The starting design was a 76-residue minibinder against N-acetylglutamate synthase.

Target sequence: MNYNNKKFKPVQNSENGETTEETIFEYKQIDNILTSEYKGGQIIKGHLIGLVDENGNIEMRYHQVNEKGQLMTGICYSKPEILENEKIRLHERWEWTSGDMSSGNSILEEL

Starting design: LTARDLEIITEIVDEVMEELKNEDYDDDTFFAGAARIRQILKERGYDLEEDSLRELYLRYKRRFAALAARQALANQ

Backbone model:
């Protein structure tokens, strides 16, 4: 699965997350390496890098500056679901590796 | 960390681990336990500072990892 130039919008996130529906992720992908720069929600500026496997699963590391000026880091695991309209829904499980070290879940949908 | 915060942390982790005691300790169960911690904090109105929250979640992660490892050995 190739995510290059695809855009995703969070439609759900745990309350301890920093994204909202305003946080748009545009993915770039070369081979199995995926990146994104993003902002919106509580996030002033964010960046991730990830690895895409043969099934389209993504393992990501992210870092971002939030509106409180804090540098936050984390790990995200993303699984794709192909919808009937052929758009992608991403089921994400994530963990903060900074701050309170809590974990959460989110759902993103392709624009 | 205050002594009161440590009591709250111990209480929450022990309660969540008891709720998970008969589960498969896979990733889905891990995130379910993490969500349960957030629910308990909200329901009981605990307003822990970041250092106390960090200790809480790290203790949960360590306890979960230990049980997952024990389960993996038992399944050999």
């Amino acid at each position: 699965m190739n995510y290059n130039n695809k855009k995703f919008k969070p439609v759900q996130n745990s309350e301890n997350g920093e994204t909202t529906e305003e946080t748009i992720f545009e993915y770039k992908q070369i081979d199995n390496i995926l990146t994104s720069e993003y902002k919106g929600g509580q996030i002033i500026k964010g960046h991730l890098i990830g690895l895409v496997d043969e099934n389209g699963n993504i393992e990501m590391r992210y870092h971002q500056v939030n509106e409180k000026g804090q540098l936050m880091t984390g790990i995200c695991y993303s699984k794709p679901e192909i919808l009937e309209n052929e758009k992608i829904r991403l089921h994400e499980r994530w963990e903060w590796t900074s701050g309170d070290m809590s974990s959460g879940n989110s759902i993103l949908e392709e624009l | 960390l205050t002594a009161r915060d440590l009591e709250i942390i111990t209480e929450i982790v022990d309660e969540v681990m008891e709720e998970l005691k008969n589960e498969d300790y896979d990733d889905d169960t891990f995130f379910a336990g993490a969500a349960r911690i957030r629910q308990i904090l909200k329901e009981r109105g605990y307003d822990l500072e970041e250092d106390s929250l960090r200790e809480l979640y790290l203790r949960y992660k360590r306890r979960f990892a230990a049980l997952a490892a024990r389960q993996a050995l038992a399944n050999q």

All structures and effects on binding were computed by a predictive model, and none was measured.

The binder sat on the target through two helices. On helix 2, Asp28 formed a salt bridge with target Arg93, Phe31 lay across the strands, and Arg38 and Lys42 reached the target's Ser14–Asn16 loop. Helix 3 followed the target's Gly99–Ser102 loop, with binder Lys61 pairing with target Glu95.

## Mutant 1

According to the prediction, Asp28→Glu made the binder no better or worse at holding the target. The longer side chain kept the negative charge but traded the salt bridge with target Arg93 for a glancing contact. Asp28 stayed.

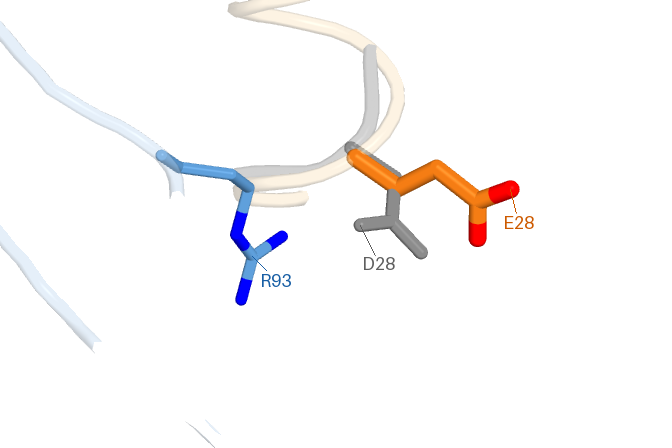
Asp28→Glu beside target Arg93, with the old side chain gray, the new one orange and target residues blue. Only one of the repeated predictions is pictured each time, with dashes for its possible hydrogen bonds; the text follows the consensus of the predictions, so the two can differ.

## Mutant 2

When Asp27→Arg was applied, binding was expected to strengthen. Aspartate had only grazed target Arg93, whereas arginine formed a salt bridge with target Glu59 and leaned on Tyr77, probably helped by its length and opposite charge. This became the best design so far.

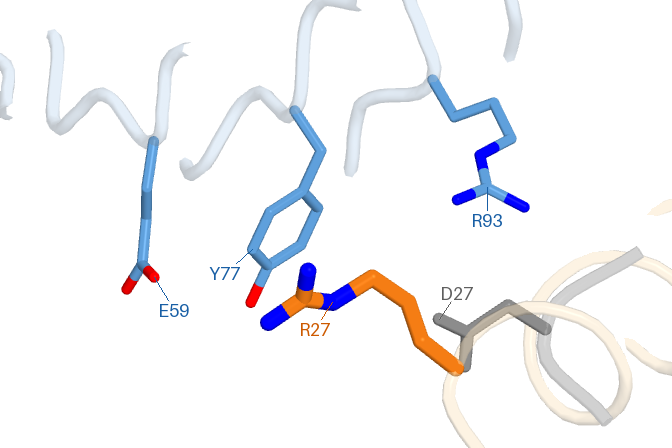
Asp27→Arg with target Glu59, Tyr77 and Arg93.

## Mutant 3

For predicted binding, Phe31→Lys + Ala34→Tyr + Arg54→Asn was strongly detrimental. Phe31 had covered the target's strands and Arg54 had hydrogen-bonded to its Gly99 backbone. The mutant could not be placed reliably, and no single substitution could be blamed.

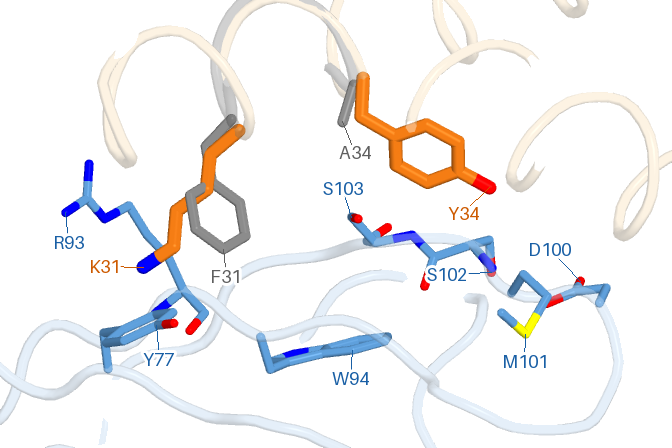
Phe31→Lys + Ala34→Tyr overlaid on the earlier pose, near target Tyr77, Arg93, Trp94 and Ser103.

## Mutant 4

Modeling suggested that, upon Arg27→Leu + Phe31→Met + Ala34→Ser, the binder lost affinity. Leu27 gave up the salt bridge to target Glu59, Met31 lacked the ring's contact with target Tyr77, and Ser34, like alanine, only brushed target Ser103. Either loss may have contributed.

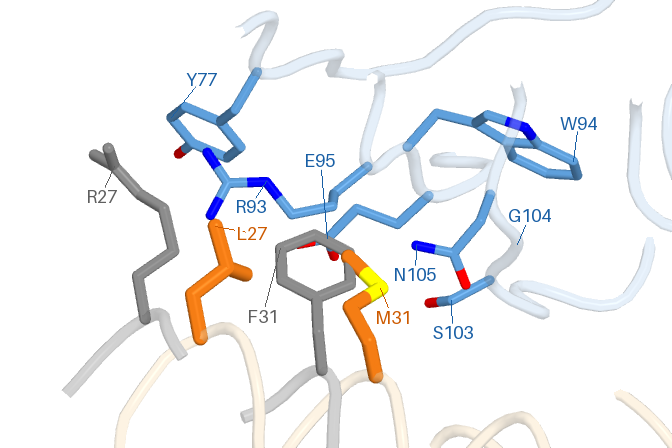
Arg27→Leu + Phe31→Met with target Tyr77, Arg93, Trp94 and Ser103.

## Mutant 5

The predicted binding outlook for Glu50→Gln + Arg54→Phe + Lys61→Asp was strongly negative. No dependable pose emerged. All three original residues had held the target's Gly99–Met101 stretch, and an acid at 61 might also repel target Glu95, the lysine's former partner.

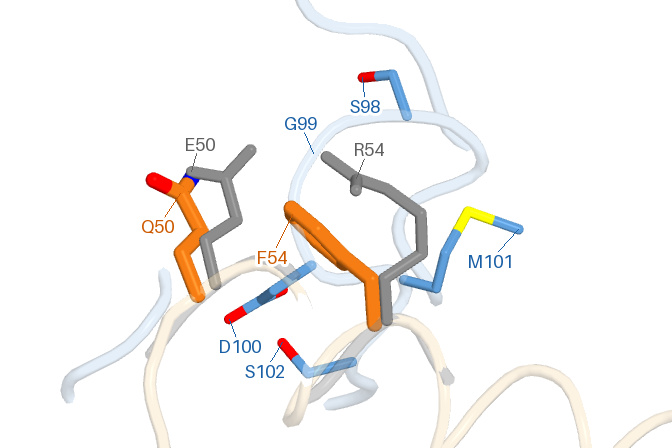
Glu50→Gln + Arg54→Phe overlaid on the earlier pose, along target Ser98–Ser102.

## Mutant 6

According to the prediction, Phe31→Asp made the binder far worse at holding the target. The ring had rested against target Tyr77, Arg93, Trp94 and Ser103. A small, charged group probably could not cover that surface, and the binder's placement became uncertain.

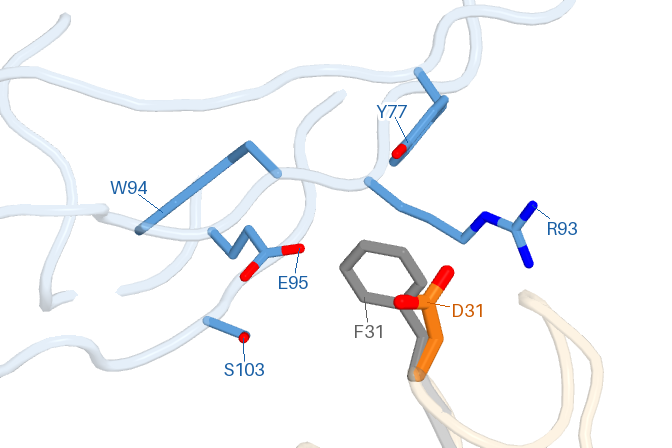
Phe31→Asp overlaid on the earlier pose, near target Tyr77, Arg93, Trp94 and Ser103.

## Mutant 7

With Asp28→Gln applied, binding was expected to weaken sharply. An amide replaced the acid paired with target Arg93, and no reliable pose remained. Since glutamate had been tolerated in the starting design, negative charge seemed more important than exact geometry.

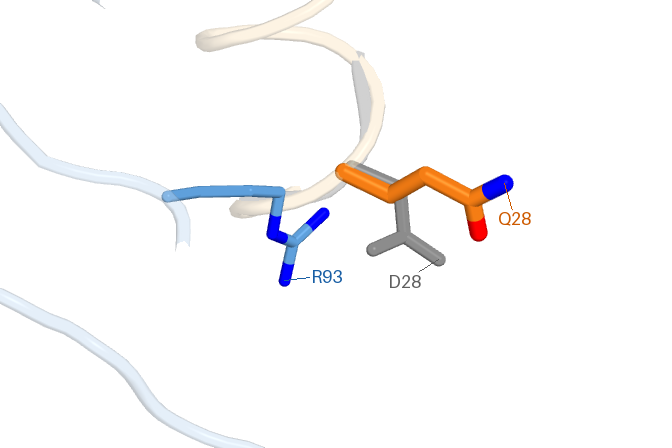
Asp28→Gln overlaid on the earlier pose, beside target Arg93.

## Mutant 8

For modelled binding, Glu50→Tyr was detrimental. Tyrosine kept the contacts with target Gly99 and Asp100 and added a hydrogen bond to the Gly99 backbone. However, binder Leu53 came away from target Asp100, suggesting that the bulky ring disturbed nearby packing.

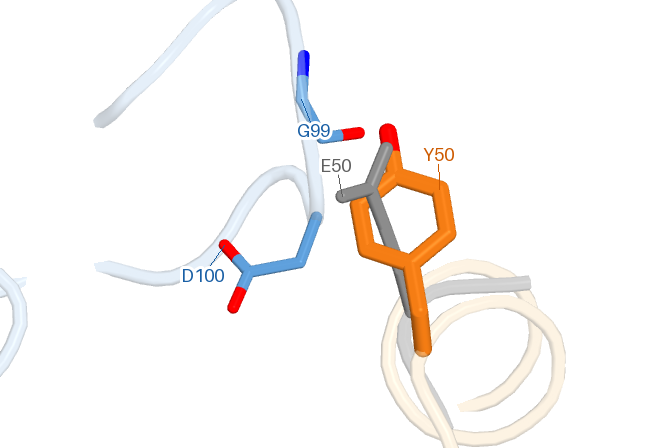
Glu50→Tyr with target Gly99 and Asp100.

## Mutant 9

Modeling suggested that Arg54→Phe cost the binder much of its affinity. Arginine had hydrogen-bonded to the target's Gly99 backbone and lain along Asp100 and Met101. A phenyl ring cannot donate that bond, which may explain why no convincing pose was found.

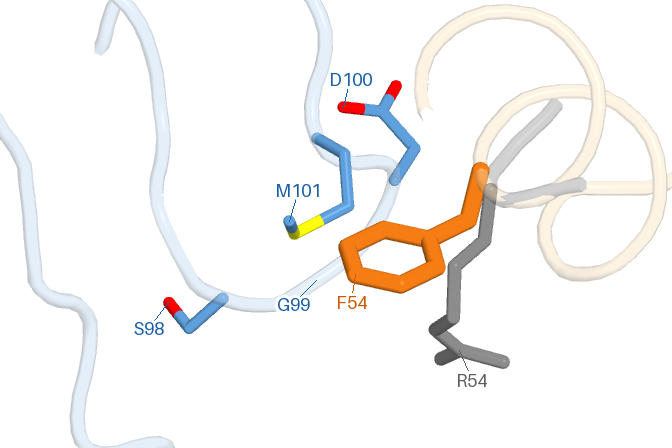
Arg54→Phe overlaid on the earlier pose, along target Ser98–Met101.

## Mutant 10

The computed binding outlook for Phe30→Thr + Phe31→Tyr + Arg38→Thr was strongly negative. Phe30 had rested on target Glu95 and Phe31 on the adjoining strand surface, while Arg38 by then made only faint contacts. The new pose was uncertain, and the three effects could not be separated.

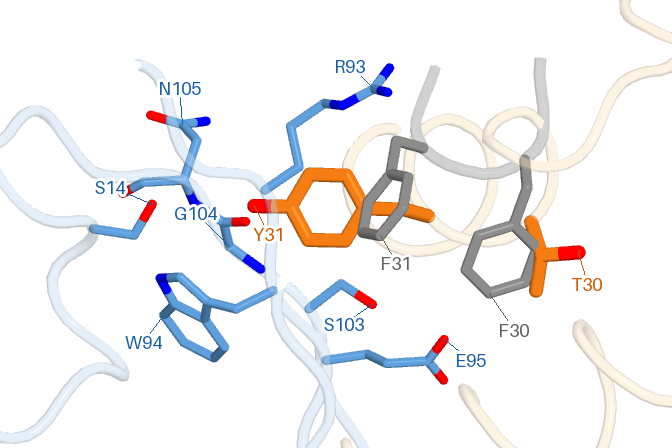
Phe30→Thr + Phe31→Tyr overlaid on the earlier pose, near target Arg93–Glu95 and Ser103.

## Mutant 11

According to the prediction, Arg38→His left the binder's hold about the same. Arginine had skimmed target Ser14, Asn16 and Ser103–Asn105, whereas histidine hydrogen-bonded to target Glu15, apparently an even exchange. Arg38 stayed.

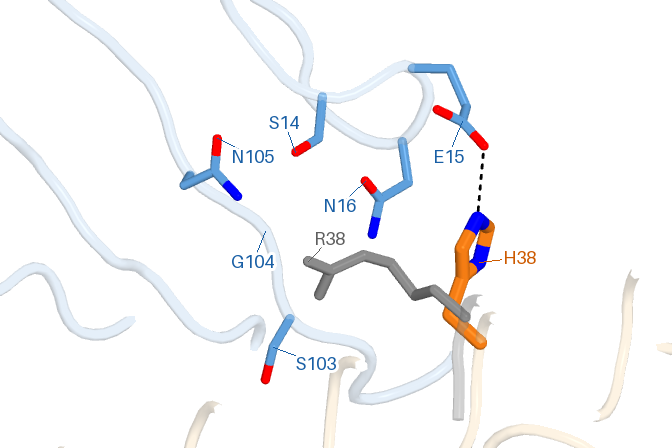
Arg38→His with target Ser14–Asn16 and Ser103–Asn105.

## Mutant 12

When Tyr57→Phe was applied, binding was expected to persist essentially unchanged. Both rings lay against target Met101 and Ser102, so the hydroxyl seemed to add little. The substitution was not kept.

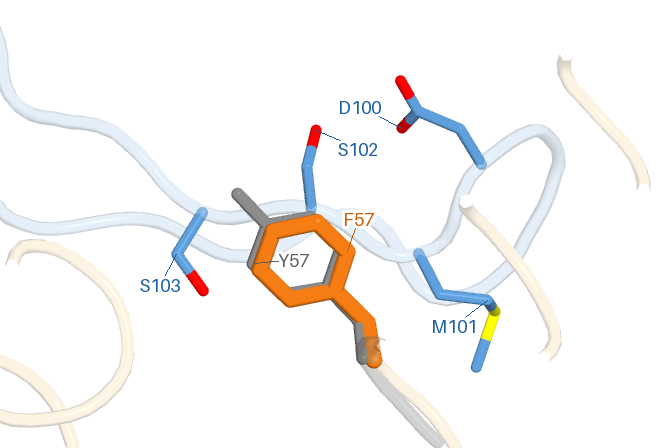
Tyr57→Phe along target Asp100–Ser103.

## Mutant 13

For predicted binding, Phe31→Ile was highly detrimental. The binder could no longer be positioned with confidence. Isoleucine is hydrophobic but branched, suggesting that the target's strands needed the reach or flat shape of the ring as well.

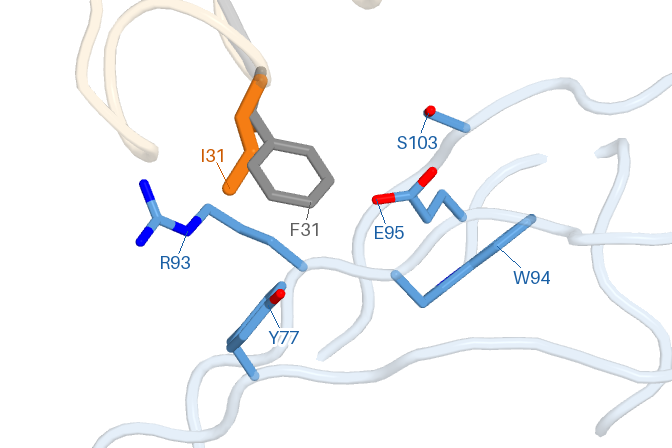
Phe31→Ile overlaid on the earlier pose, near target Tyr77, Arg93, Trp94 and Ser103.

## Mutant 14

Modeling suggested that, upon Tyr57→Asn, the binder gained affinity. Asparagine kept the contacts with target Met101 and Ser102, and its short amide added a hydrogen bond to the target's Asp100 backbone, the likely source of the gain. Asn57 joined Arg27 in the best design so far.

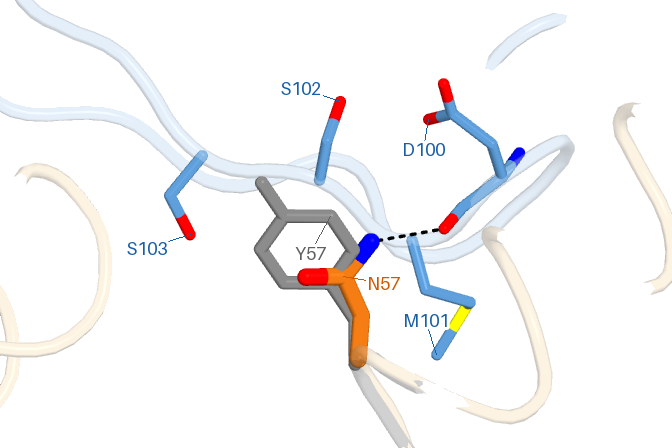
Tyr57→Asn along target Asp100–Ser103.

## Mutant 15

The predicted binding outlook for Arg27→Leu + Ala34→Gly + Ala35→Asp was positive. In the Asn57 design, Arg27 no longer paired with target Glu59 and sat near the like charge of target Arg93. Leucine removed that likely repulsion while still touching target Tyr77. Asp35 hydrogen-bonded to target Asn105 where alanine had made no steady contact, and Gly34, like alanine, only grazed target Ser103. All three were carried forward, their separate contributions unknown.

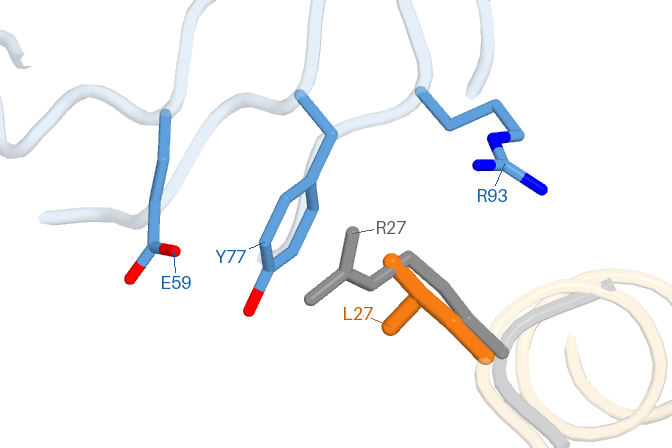
Arg27→Leu with target Glu59, Tyr77 and Arg93.

## Mutant 16

According to the prediction, Leu53→His made the binder far worse at holding the target. Leucine had sat against target Asp100, which histidine scarcely reached. That change alone did not explain so large a drop.

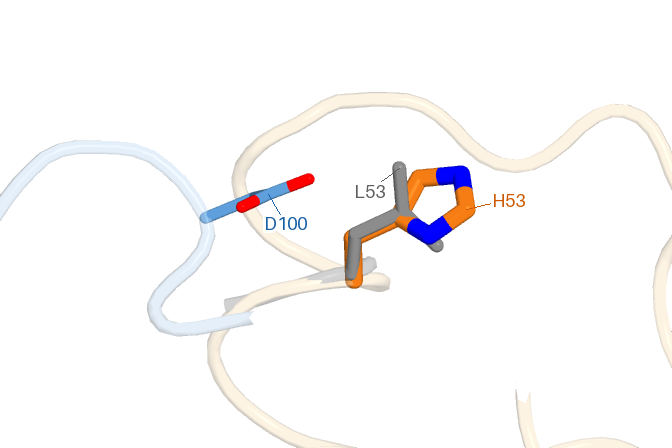
Leu53→His beside target Asp100.

## Mutant 17

With Phe31→Gln applied, binding was expected to weaken greatly. Glutamine hydrogen-bonded to the backbones of target Trp94 and Gly104 but stayed packed only against Arg93, and binder Asp35 lost its bond to target Asn105. Polar contacts apparently could not replace the ring's broad packing.

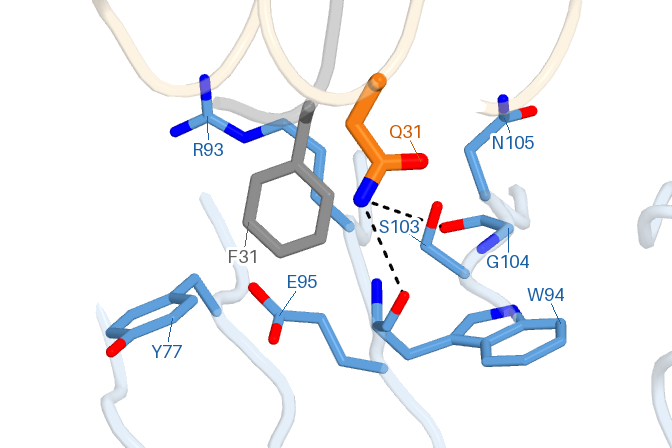
Phe31→Gln with target Tyr77, Arg93, Trp94 and Ser103–Asn105.

## Mutant 18

For modelled binding, Leu53→Lys was neutral. A salt bridge with target Asp100 replaced leucine's packing there. Given the histidine result, either form of firm contact seemed sufficient. Leu53 stayed.

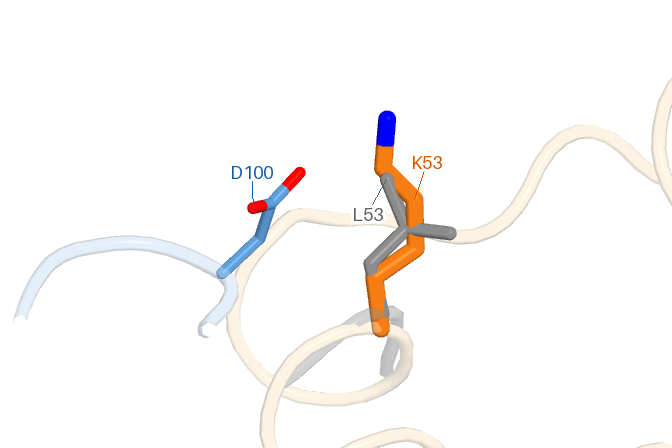
Leu53→Lys beside target Asp100.

## The final design

The best design overall was mutant 15, carrying Asp27→Leu + Ala34→Gly + Ala35→Asp + Tyr57→Asn relative to the start. Its predicted binding was far better than the starting design's, and its interface was modelled with confidence.

Final design: LTARDLEIITEIVDEVMEELKNEDYDLDTFFAGGDRIRQILKERGYDLEEDSLRELNLRYKRRFAALAARQALANQ

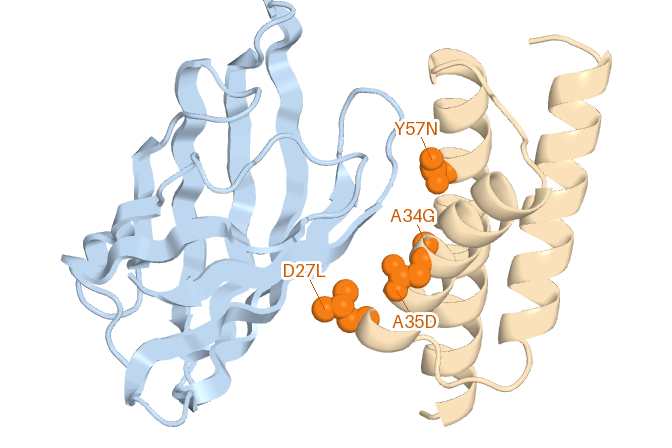
The final complex, with the target pale blue, the binder pale orange and side chains that differ from the start as orange spheres.

On helix 2, the predictions favored phenylalanine at 31 over target Tyr77, Arg93, Trp94 and Ser103, and an acid at 28 facing target Arg93. They also favored, as a set, Leu27 against target Tyr77, Gly34, and Asp35 bonded to target Asn105. Position 38 accepted arginine or histidine.

On helix 3, they favored Arg54 and Asn57, both bonded to the backbone of the target's loop, and leucine or lysine at 53 against target Asp100. Binder Phe30 and Lys61 contacted target Glu95, and binder Leu58 contacted target Met101, but none was tested alone. The predictions argued against tyrosine at 50, histidine at 53, phenylalanine at 54, removing the charge at 28, and exchanging the ring at 31 for a polar or branched side chain.